Substitutions in a helical minibinder against a Holdemania massiliensis protein

The starting design was a 90-residue minibinder whose three helices lay against a largely helical surface of its target, an RNA polymerase alpha subunit C-terminal domain-containing protein from Holdemania massiliensis. All structures and binding outcomes described here came from computation, not experiment.

Target sequence, possibly a single domain of the protein: MREVVKKQKRDGKQYAAQEAAWMKALISVSDQSFLTSVLAYVKQKQLFLQRKTVWLKQRNRSEAAEFEALLQLLNAVQSRLETHICLLEQNATASRLGRQFCRRCQERSLNLRQLSECSYFTLSDLIRIERGDYEMLDSLDIEHLIELAGLNSLEELMQD

Starting binder sequence: NENKNELITKIKALSILYKKFVKIMDETIEELSDEFGDNAEKFKEALSELNDFASGLLALAKESEGKPVSLSEVEDKLDEMYDKFEELVS

Folding the sequences together gives this model.
């Protein structure tokens, strides 16, 4: 019992150490172009290591296990990077949508209180949408925002 | 002794793994130096901490190899190292 608990604790800490040390610094960055460049470089190294591992396995070389472990570590970095980039893209899209919606409504001299009176969104909802802080907008919600702005399409809404 | 030697071998493998990872990430910083800009220092610091941990793993393996240190003593020292590292990077 004690030996199994110690082993499980040690295995968990091994993965946590690699996530905490490097990924903490990485996820503090919000520059999508930079993060995409890092991701591309990591993927390049993974492809090289994958080919090297296959070559070593075919020749029964014990070094293959070492590179498999390294690939697992890099796969974790890749997954965390992709999740972080996806989150940043979602936040940027939501923020732009909200800013464009408010701009188009201001062009019609309508404030958020007036808009809430004509919609299923409350004033609080519209304030959150403006900030890109609204949890989820489905396609019907977006169609409703387009209508509130007096427009015919998402393309018209998002145009500068 | 057999189990201790297996653990020592694994500790050496972990040290090599973390050193190779640090090397790849250092190469990433160098290749993308313009993009990292002022952020490079915090990334280098995070990698330096992991590199020091890897060096500590190797030292533990060497300190334990061929000595009358029990498996349990090696495991306890390893657990202490992981506890200290987790505290440092948290």
């Amino acid at each position: 019992m004690r030996e199994v608990v110690k082993k499980q604790k040690r295995d968990g800490k091994q993965y946590a150490a690699q996530e905490a040390a490097w990924m903490k610094a990485l996820i503090s960055v919000s520059d999508q172009s930079f993060l995409t460049s890092v991701l591309a470089y990591v993927k390049q190294k993974q492809l090289f290591l994958q080919r090297k591992t296959v070559w070593l396995k075919q020749r029964n070389r014990s070094e293959a296990a070492e590179f498999e472990a390294l690939l697992q570590l890099l796969n974790a970095v890749q997954s965390r990077l992709e999740t972080h980039i996806c989150l940043l893209e979602q936040n940027a899209t939501a923020s732009r949508l909200g800013r464009q919606f408010c701009r188009r409504c201001q062009e019609r001299s309508l404030n958020l209180r007036q808009l809430s009176e004509c919609s299923y969104f409350t004033l609080s909802d519209l304030i959150r949408i403006e900030r890109g802080d609204y949890e989820m907008l489905d396609s019907l919600d977006i169609e409703h925002l387009i209508e509130l702005a007096g427009l015919n399409s998402l393309e018209e809404l998002m145009q500068d | 002794n057999e189990n201790k030697n297996e653990l020592i071998t694994k500790i050496k493998a972990l040290s090599i793994l973390y050193k190779k990872f640090v090397k790849i990430m250092d190469e990433t910083i160098e290749e993308l130096s313009d993009e990292f800009g002022d952020n490079a220092e915090k990334f280098k610091e995070a990698l330096s901490e992991l590199n020091d941990f890897a060096s500590g793993l190797l030292a533990l393996a060497k300190e334990s190899e061929g000595k009358p240190v029990s498996l349990s003593e090696v495991e306890d020292k390893l657990d202490e190292m992981y506890d200290k590292f987790e505290e440092l990077v948290s």

Binder helix 1 laid Leu17, Phe21 and Ile24 on a hydrophobic patch that included target Trp22, Leu70, Leu73 and Leu74. Farther along, binder Thr28, Leu32 and the loop residue Phe36 met the target helix bearing Phe34, Val38 and Tyr41. Helix 2 added nonpolar contacts through Phe43, while helix 3 followed the target from Arg10 to Ala21. Each round altered the best design so far, called the parent sequence.

1. The first round combined Leu32Pro in helix 1 with Val89Lys in helix 3, and computed binding went down. In the parent sequence, Leu32 had rested against target Ser37 and Val38, and Val89 against target Ala20 and Ala21. The variant could not be placed reliably, so its contacts were unknown. Proline may have distorted the helix, or lysine may have been a poor partner for two alanines.

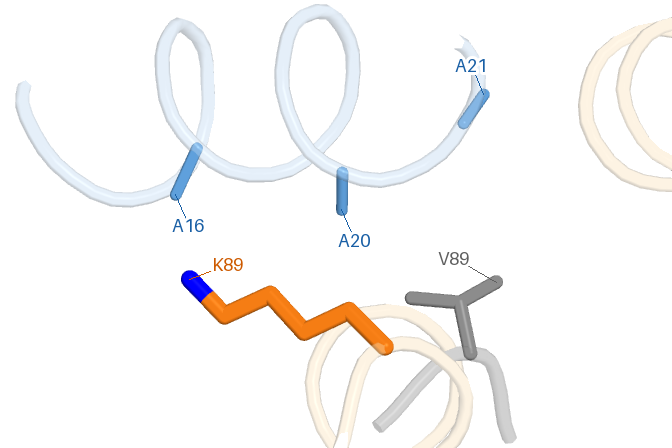
Binder Val89Lys near target Ala20 and Ala21, with the old side chain in gray, the new one in orange and target residues in blue. Each close-up shows one of several predicted models, with close polar atoms joined by dashes; some don't hold up in repeat predictions, and the text doesn't count them.

2. Met25Lys, Ala46Arg and Glu75Asp, one in each helix, together lowered computed binding. Met25 had touched target Trp22, Ala46 had grazed target Ala21 and Trp22, and Glu75 had sat near the like charge of target Glu3. No dependable pose emerged. Two new positive charges beside a nonpolar surface offered a plausible explanation, since burying a charge means stripping away its water.

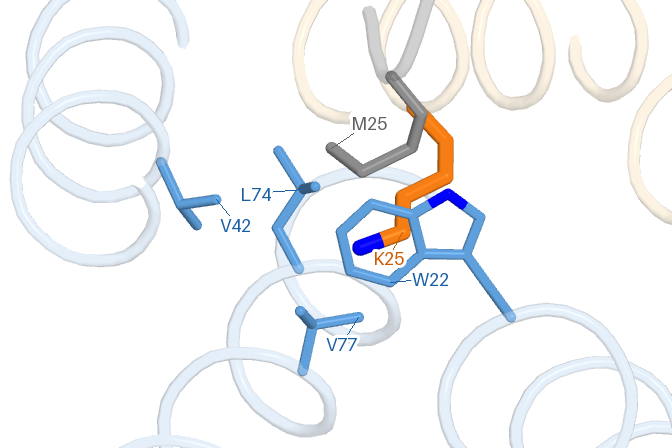
Binder Met25Lys, overlaid on the parent pose, with target Trp22, Val42, Leu74 and Val77.

3. With Leu32Glu in helix 1 and Asp83Arg in helix 3, computed binding fell. The first substitution put a carboxylate where leucine had covered target Val38, and the second reversed a charge that had formed a salt bridge with target Lys13. Either could have been costly, although the variant's position was too uncertain to tell.

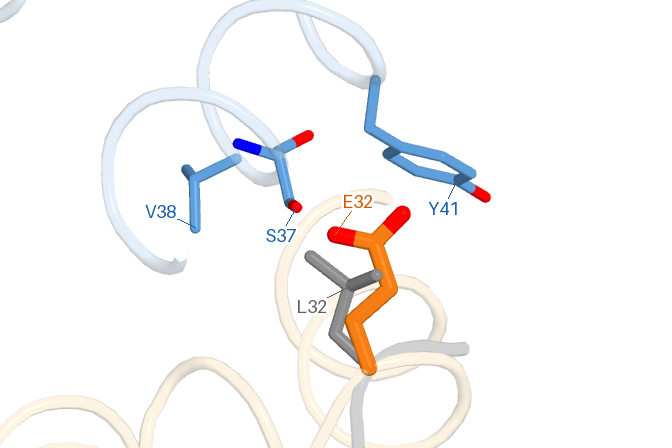
Binder Leu32Glu, superimposed on the parent pose, beside target Ser37, Val38 and Tyr41.

4. The neighboring helix 1 substitutions Lys20Asp and Phe21His sent computed binding down. Lys20 had paired with target Glu66 and leaned on Leu70, while Phe21 had nestled among target Trp22, Leu73, Leu74 and Val77. The new contacts could not be established. Aspartate would be expected to repel the glutamate, and histidine offers a smaller, more polar ring than phenylalanine.

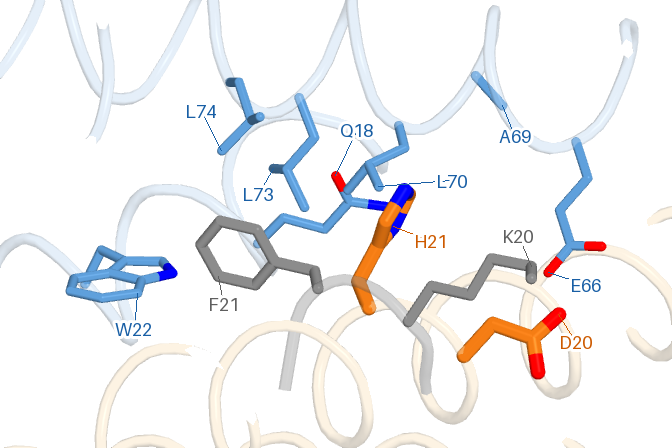
Binder Lys20Asp and Phe21His with target residues including Trp22, Glu66, Leu70 and Leu73.

5. This round introduced Thr28Phe in helix 1, Phe36Leu in the following loop and Asp76Gln in helix 3. Computed binding declined, and the modelled arrangement was unreliable. Thr28 had contacted target Val38 and Tyr41, Phe36 had contacted target Phe34 and Val38, and Asp76 had lacked a steady partner. Excess bulk at position 28 or loss of the ring at 36 might have been responsible.

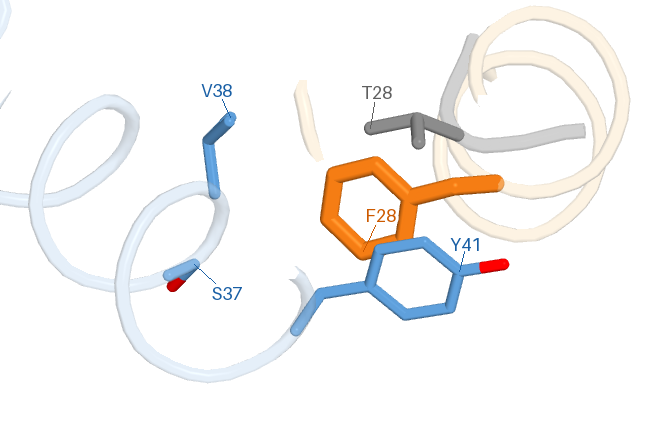
Binder Thr28Phe beside target Ser37, Val38 and Tyr41.

6. Phe21Lys, made alone in helix 1, reduced computed binding. The variant had no well-defined pose, but here the loss could be assigned to one position. The phenyl ring had been surrounded by target Trp22, Leu73, Leu74 and Val77, nonpolar side chains that probably offered little compensation for burying lysine's charge.

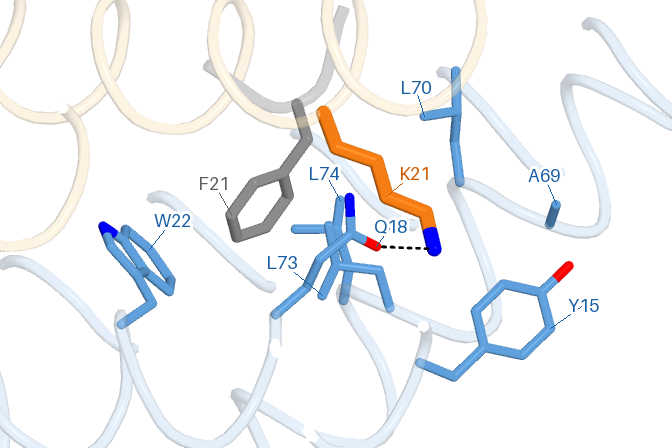
Binder Phe21Lys amid target residues including Trp22, Leu70, Leu73 and Leu74.

7. After the single substitution Glu27Lys in helix 1, computed binding dropped. Glu27 had formed a salt bridge with target Lys45. Reversing its charge presumably turned attraction into repulsion, although there was no trustworthy structure of the complex to confirm this.

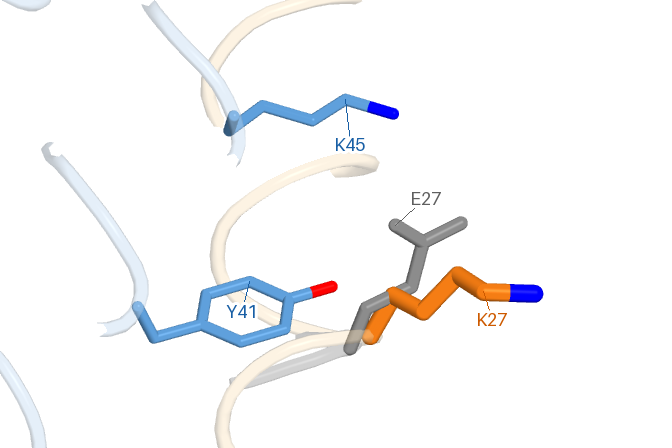
Binder Glu27Lys with target Tyr41 and Lys45.

8. Lys20Tyr in helix 1 was paired with Glu75Asp in helix 3, and computed binding went down. Tyrosine could not reproduce the salt bridge from Lys20 to target Glu66, while aspartate kept the negative charge that had lain near target Glu3. The lost bridge was a reasonable suspect, but the pose was uncertain and neither substitution was tested alone.

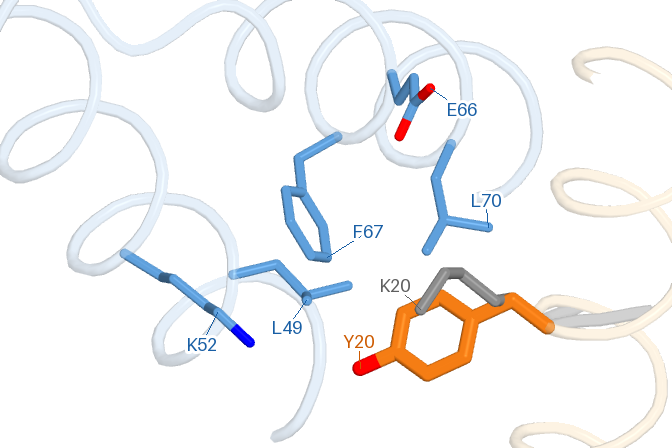
Binder Lys20Tyr near target Leu49, Glu66, Phe67 and Leu70.

9. Phe21Glu in helix 1 and Glu86Lys in helix 3 gave lower computed binding than the parent sequence. Glu86 had only brushed target Lys13, whereas Phe21 had been enclosed by the hydrophobic patch around target Trp22 and Leu73. The new contacts remained unresolved, but the result agreed with rounds 4 and 6 in suggesting that this patch disfavored polar or charged side chains.

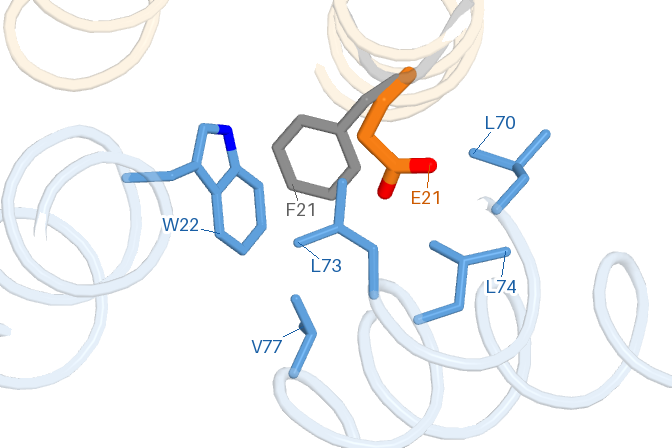
Binder Phe21Glu, laid onto the parent pose, among target Trp22, Leu73, Leu74 and Val77.

10. Ile24Trp was the only change in this round, and computed binding decreased. Ile24, in helix 1, had lain against target Leu70. Tryptophan is also hydrophobic, so its large, rigid ring may simply have been the wrong shape for the space. Without a reliable pose, crowding remained an inference.

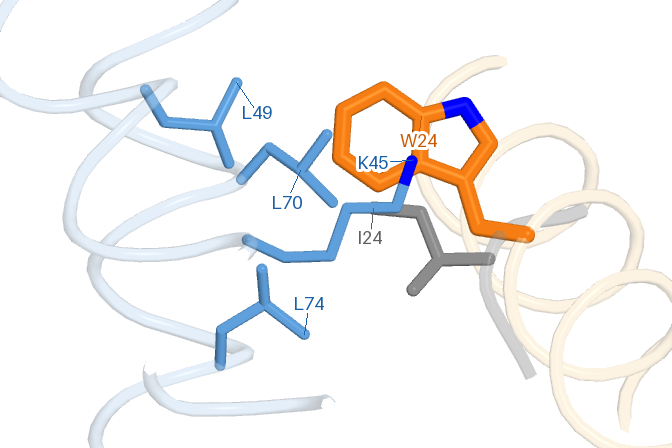
Binder Ile24Trp with target Lys45, Leu49, Leu70 and Leu74.

11. Leu17Met and Ile24Thr in helix 1, together with Lys42Leu in helix 2, brought computed binding down. Leu17 had touched target Ala69, Leu70 and Leu73, Ile24 had shared Leu70, and Lys42 had hydrogen-bonded to target Ser28. The variant's placement was doubtful. Threonine offers less nonpolar surface than isoleucine, and a leucine side chain cannot form a hydrogen bond, so several losses may have accumulated.

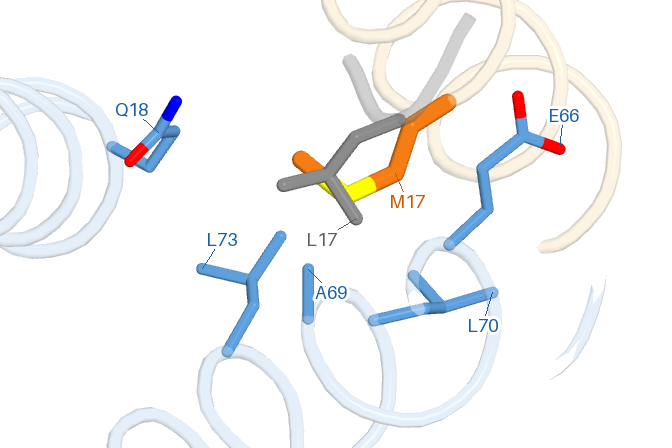
Binder Leu17Met near target Ala69, Leu70 and Leu73.

12. When Leu17Gly in helix 1 was combined with Leu47Pro in helix 2, computed binding fell. The substitutions removed one leucine from target Ala69, Leu70 and Leu73 and another from target Trp22, and no convincing pose resulted. Glycine and proline both tend to destabilize helices, so the binder's fold may have suffered along with its interface.

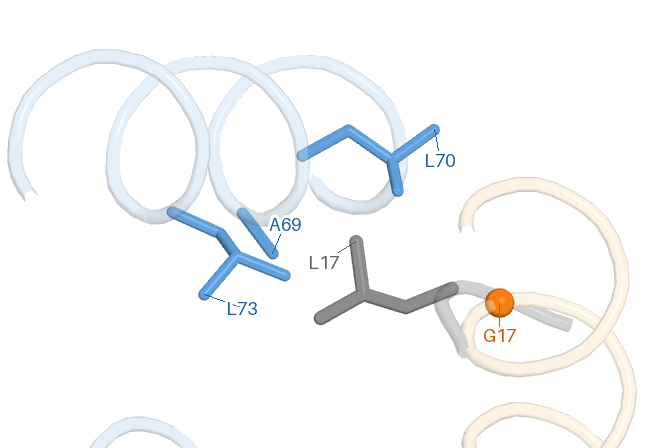
Binder Leu17Gly opposite target Ala69, Leu70 and Leu73.

13. Phe36Tyr, in the loop after helix 1, raised computed binding sharply. Phenylalanine had contacted target Phe34 and Val38. Tyrosine stayed against Phe34 and both touched and hydrogen-bonded to target Ser33. Elsewhere, binder Tyr18, Met25 and Ile29 gained contacts with target Ala17, Val42 and Val38, respectively. The added hydroxyl probably anchored the loop at the polar edge of a hydrophobic surface, helping helix 1 to settle. This variant replaced the starting design as the parent sequence.

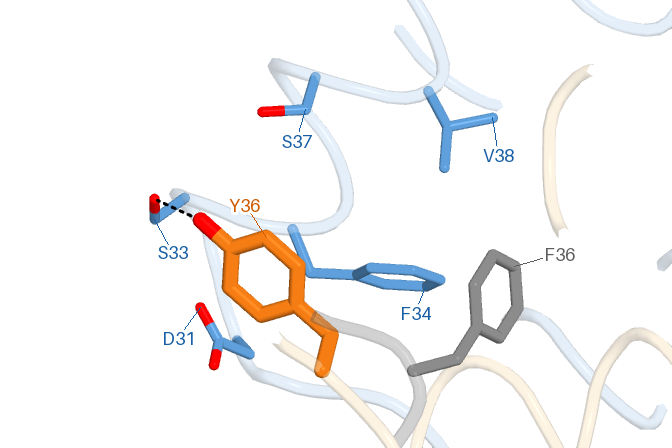
Binder Phe36Tyr with target Ser33, Phe34 and Val38.

14. Glu2Ser and Thr28Ile in helix 1 were introduced with Asn39Leu in helix 2, and computed binding went up. In the current parent, Thr28 had touched only target Tyr41, whereas isoleucine also reached Val38, Val42 and Lys45. Leu39 gave up asparagine's hydrogen bond to target Asp31 but lay against that residue, Val29 and Phe34. Position 2 made no lasting contact before or after.

Better nonpolar packing probably outweighed the losses, which included binder Tyr18's contacts with target Ala17 and Gln18 and a hydrogen bond from binder Tyr82 to the backbone of target Gln14. Isoleucine keeps threonine's branched shape, unlike the phenylalanine of round 5, but neither round isolated position 28. All three substitutions were carried forward.

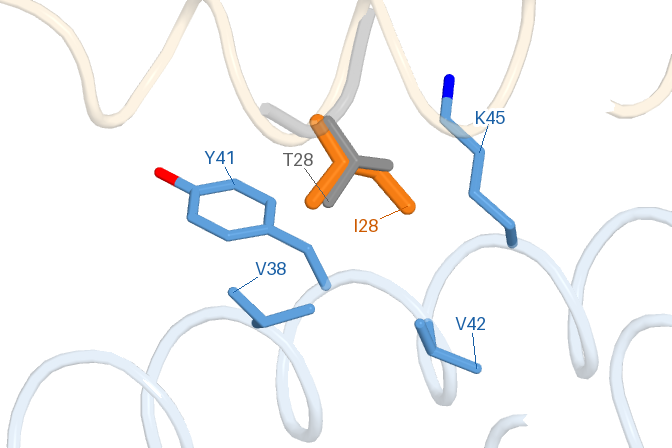
Binder Thr28Ile beside target Val38, Tyr41, Val42 and Lys45.

15. With Leu17Lys in helix 1 and Phe85Met in helix 3, computed binding went down steeply. Lys17 retained leucine's contacts with target Ala69 and Leu73 but lost Leu70. Met85 kept target Ala17 and added Ala20. Binder Glu75 lost contact with target Arg10, and binder Asp76 lost a salt bridge to target Lys6. Gains elsewhere, including binder Phe21 against target Trp22, did not compensate. A charge on the hydrophobic patch was a likely cause, although loss of the ring at 85 could also have mattered. The parent sequence was kept.

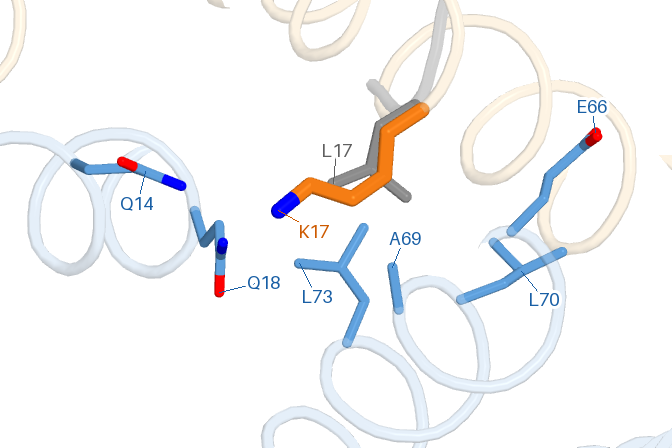
Binder Leu17Lys with target residues including Glu66, Ala69, Leu70 and Leu73.

16. Ile29Met in helix 1 and Leu78Asp in helix 3 increased computed binding. Isoleucine had touched target Val38, and the longer, flexible methionine reached Phe34 as well. Position 78 only grazed target Arg10 in both parent and variant, so its contacts did not explain the gain, although aspartate would complement that charge.

Binder Tyr18, Phe21 and Phe43 picked up target Gln18, Trp22 and Leu26, respectively, and binder Glu75 no longer sat near target Glu3. Meanwhile, binder Phe53 lost target Ala17, and the bridge from binder Asp76 to target Lys6 disappeared. Broader hydrophobic packing may have tipped the balance, but neither substitution could be credited alone. Both were retained.

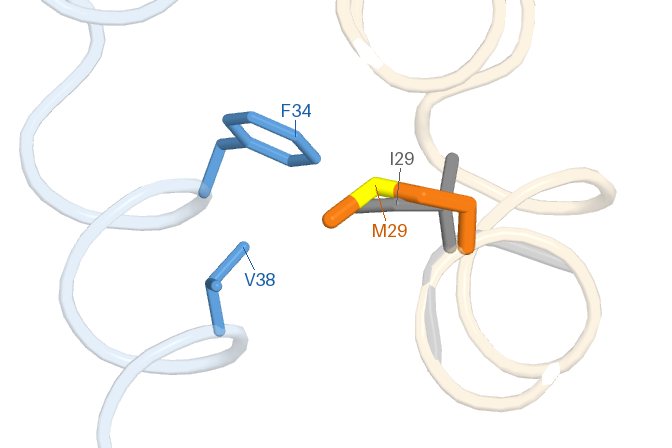
Binder Ile29Met with target Phe34 and Val38.

The design from round 16 was the best overall, carrying Glu2Ser, Thr28Ile, Ile29Met, Phe36Tyr, Asn39Leu and Leu78Asp. Its computed binding was far above that of the starting design, and its interface was predicted with confidence.

Final binder sequence: NSNKNELITKIKALSILYKKFVKIMDEIMEELSDEYGDLAEKFKEALSELNDFASGLLALAKESEGKPVSLSEVEDKDDEMYDKFEELVS

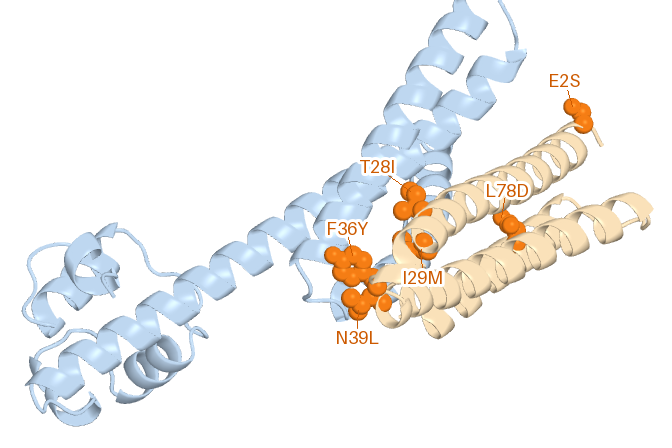
The final complex, with the target in pale blue, the binder in pale orange and side chains that differ from the start as orange spheres.

Against this target, the predictions favor a binder with a long hydrophobic face on helix 1. Leu17, Phe21 and Ile24 cover the patch around target Trp22, Leu70 and Leu73, while Met25, Ile28, Met29 and Leu32 follow the target helix from Phe34 to Lys45. The clearest single preference is for tyrosine at binder position 36, which combines a ring for target Phe34 with a hydrogen bond to Ser33. Binder Leu39 and Phe43 also surround target Phe34, and binder Phe85 and Val89 cover target Ala17, Ala20 and Ala21. Support for Ile28, Met29 and Leu39 comes only from combined substitutions.

Around this core, the predictions favor complementary charges: binder Lys20 opposite target Glu66, Glu27 opposite target Lys45, and Asp83 opposite target Lys13. Single substitutions argue against lysine at binder position 21, tryptophan at 24 and charge reversal at 27. Combined substitutions suggest also avoiding charges at 17, 25 and 32, and proline or glycine within the contacting helices.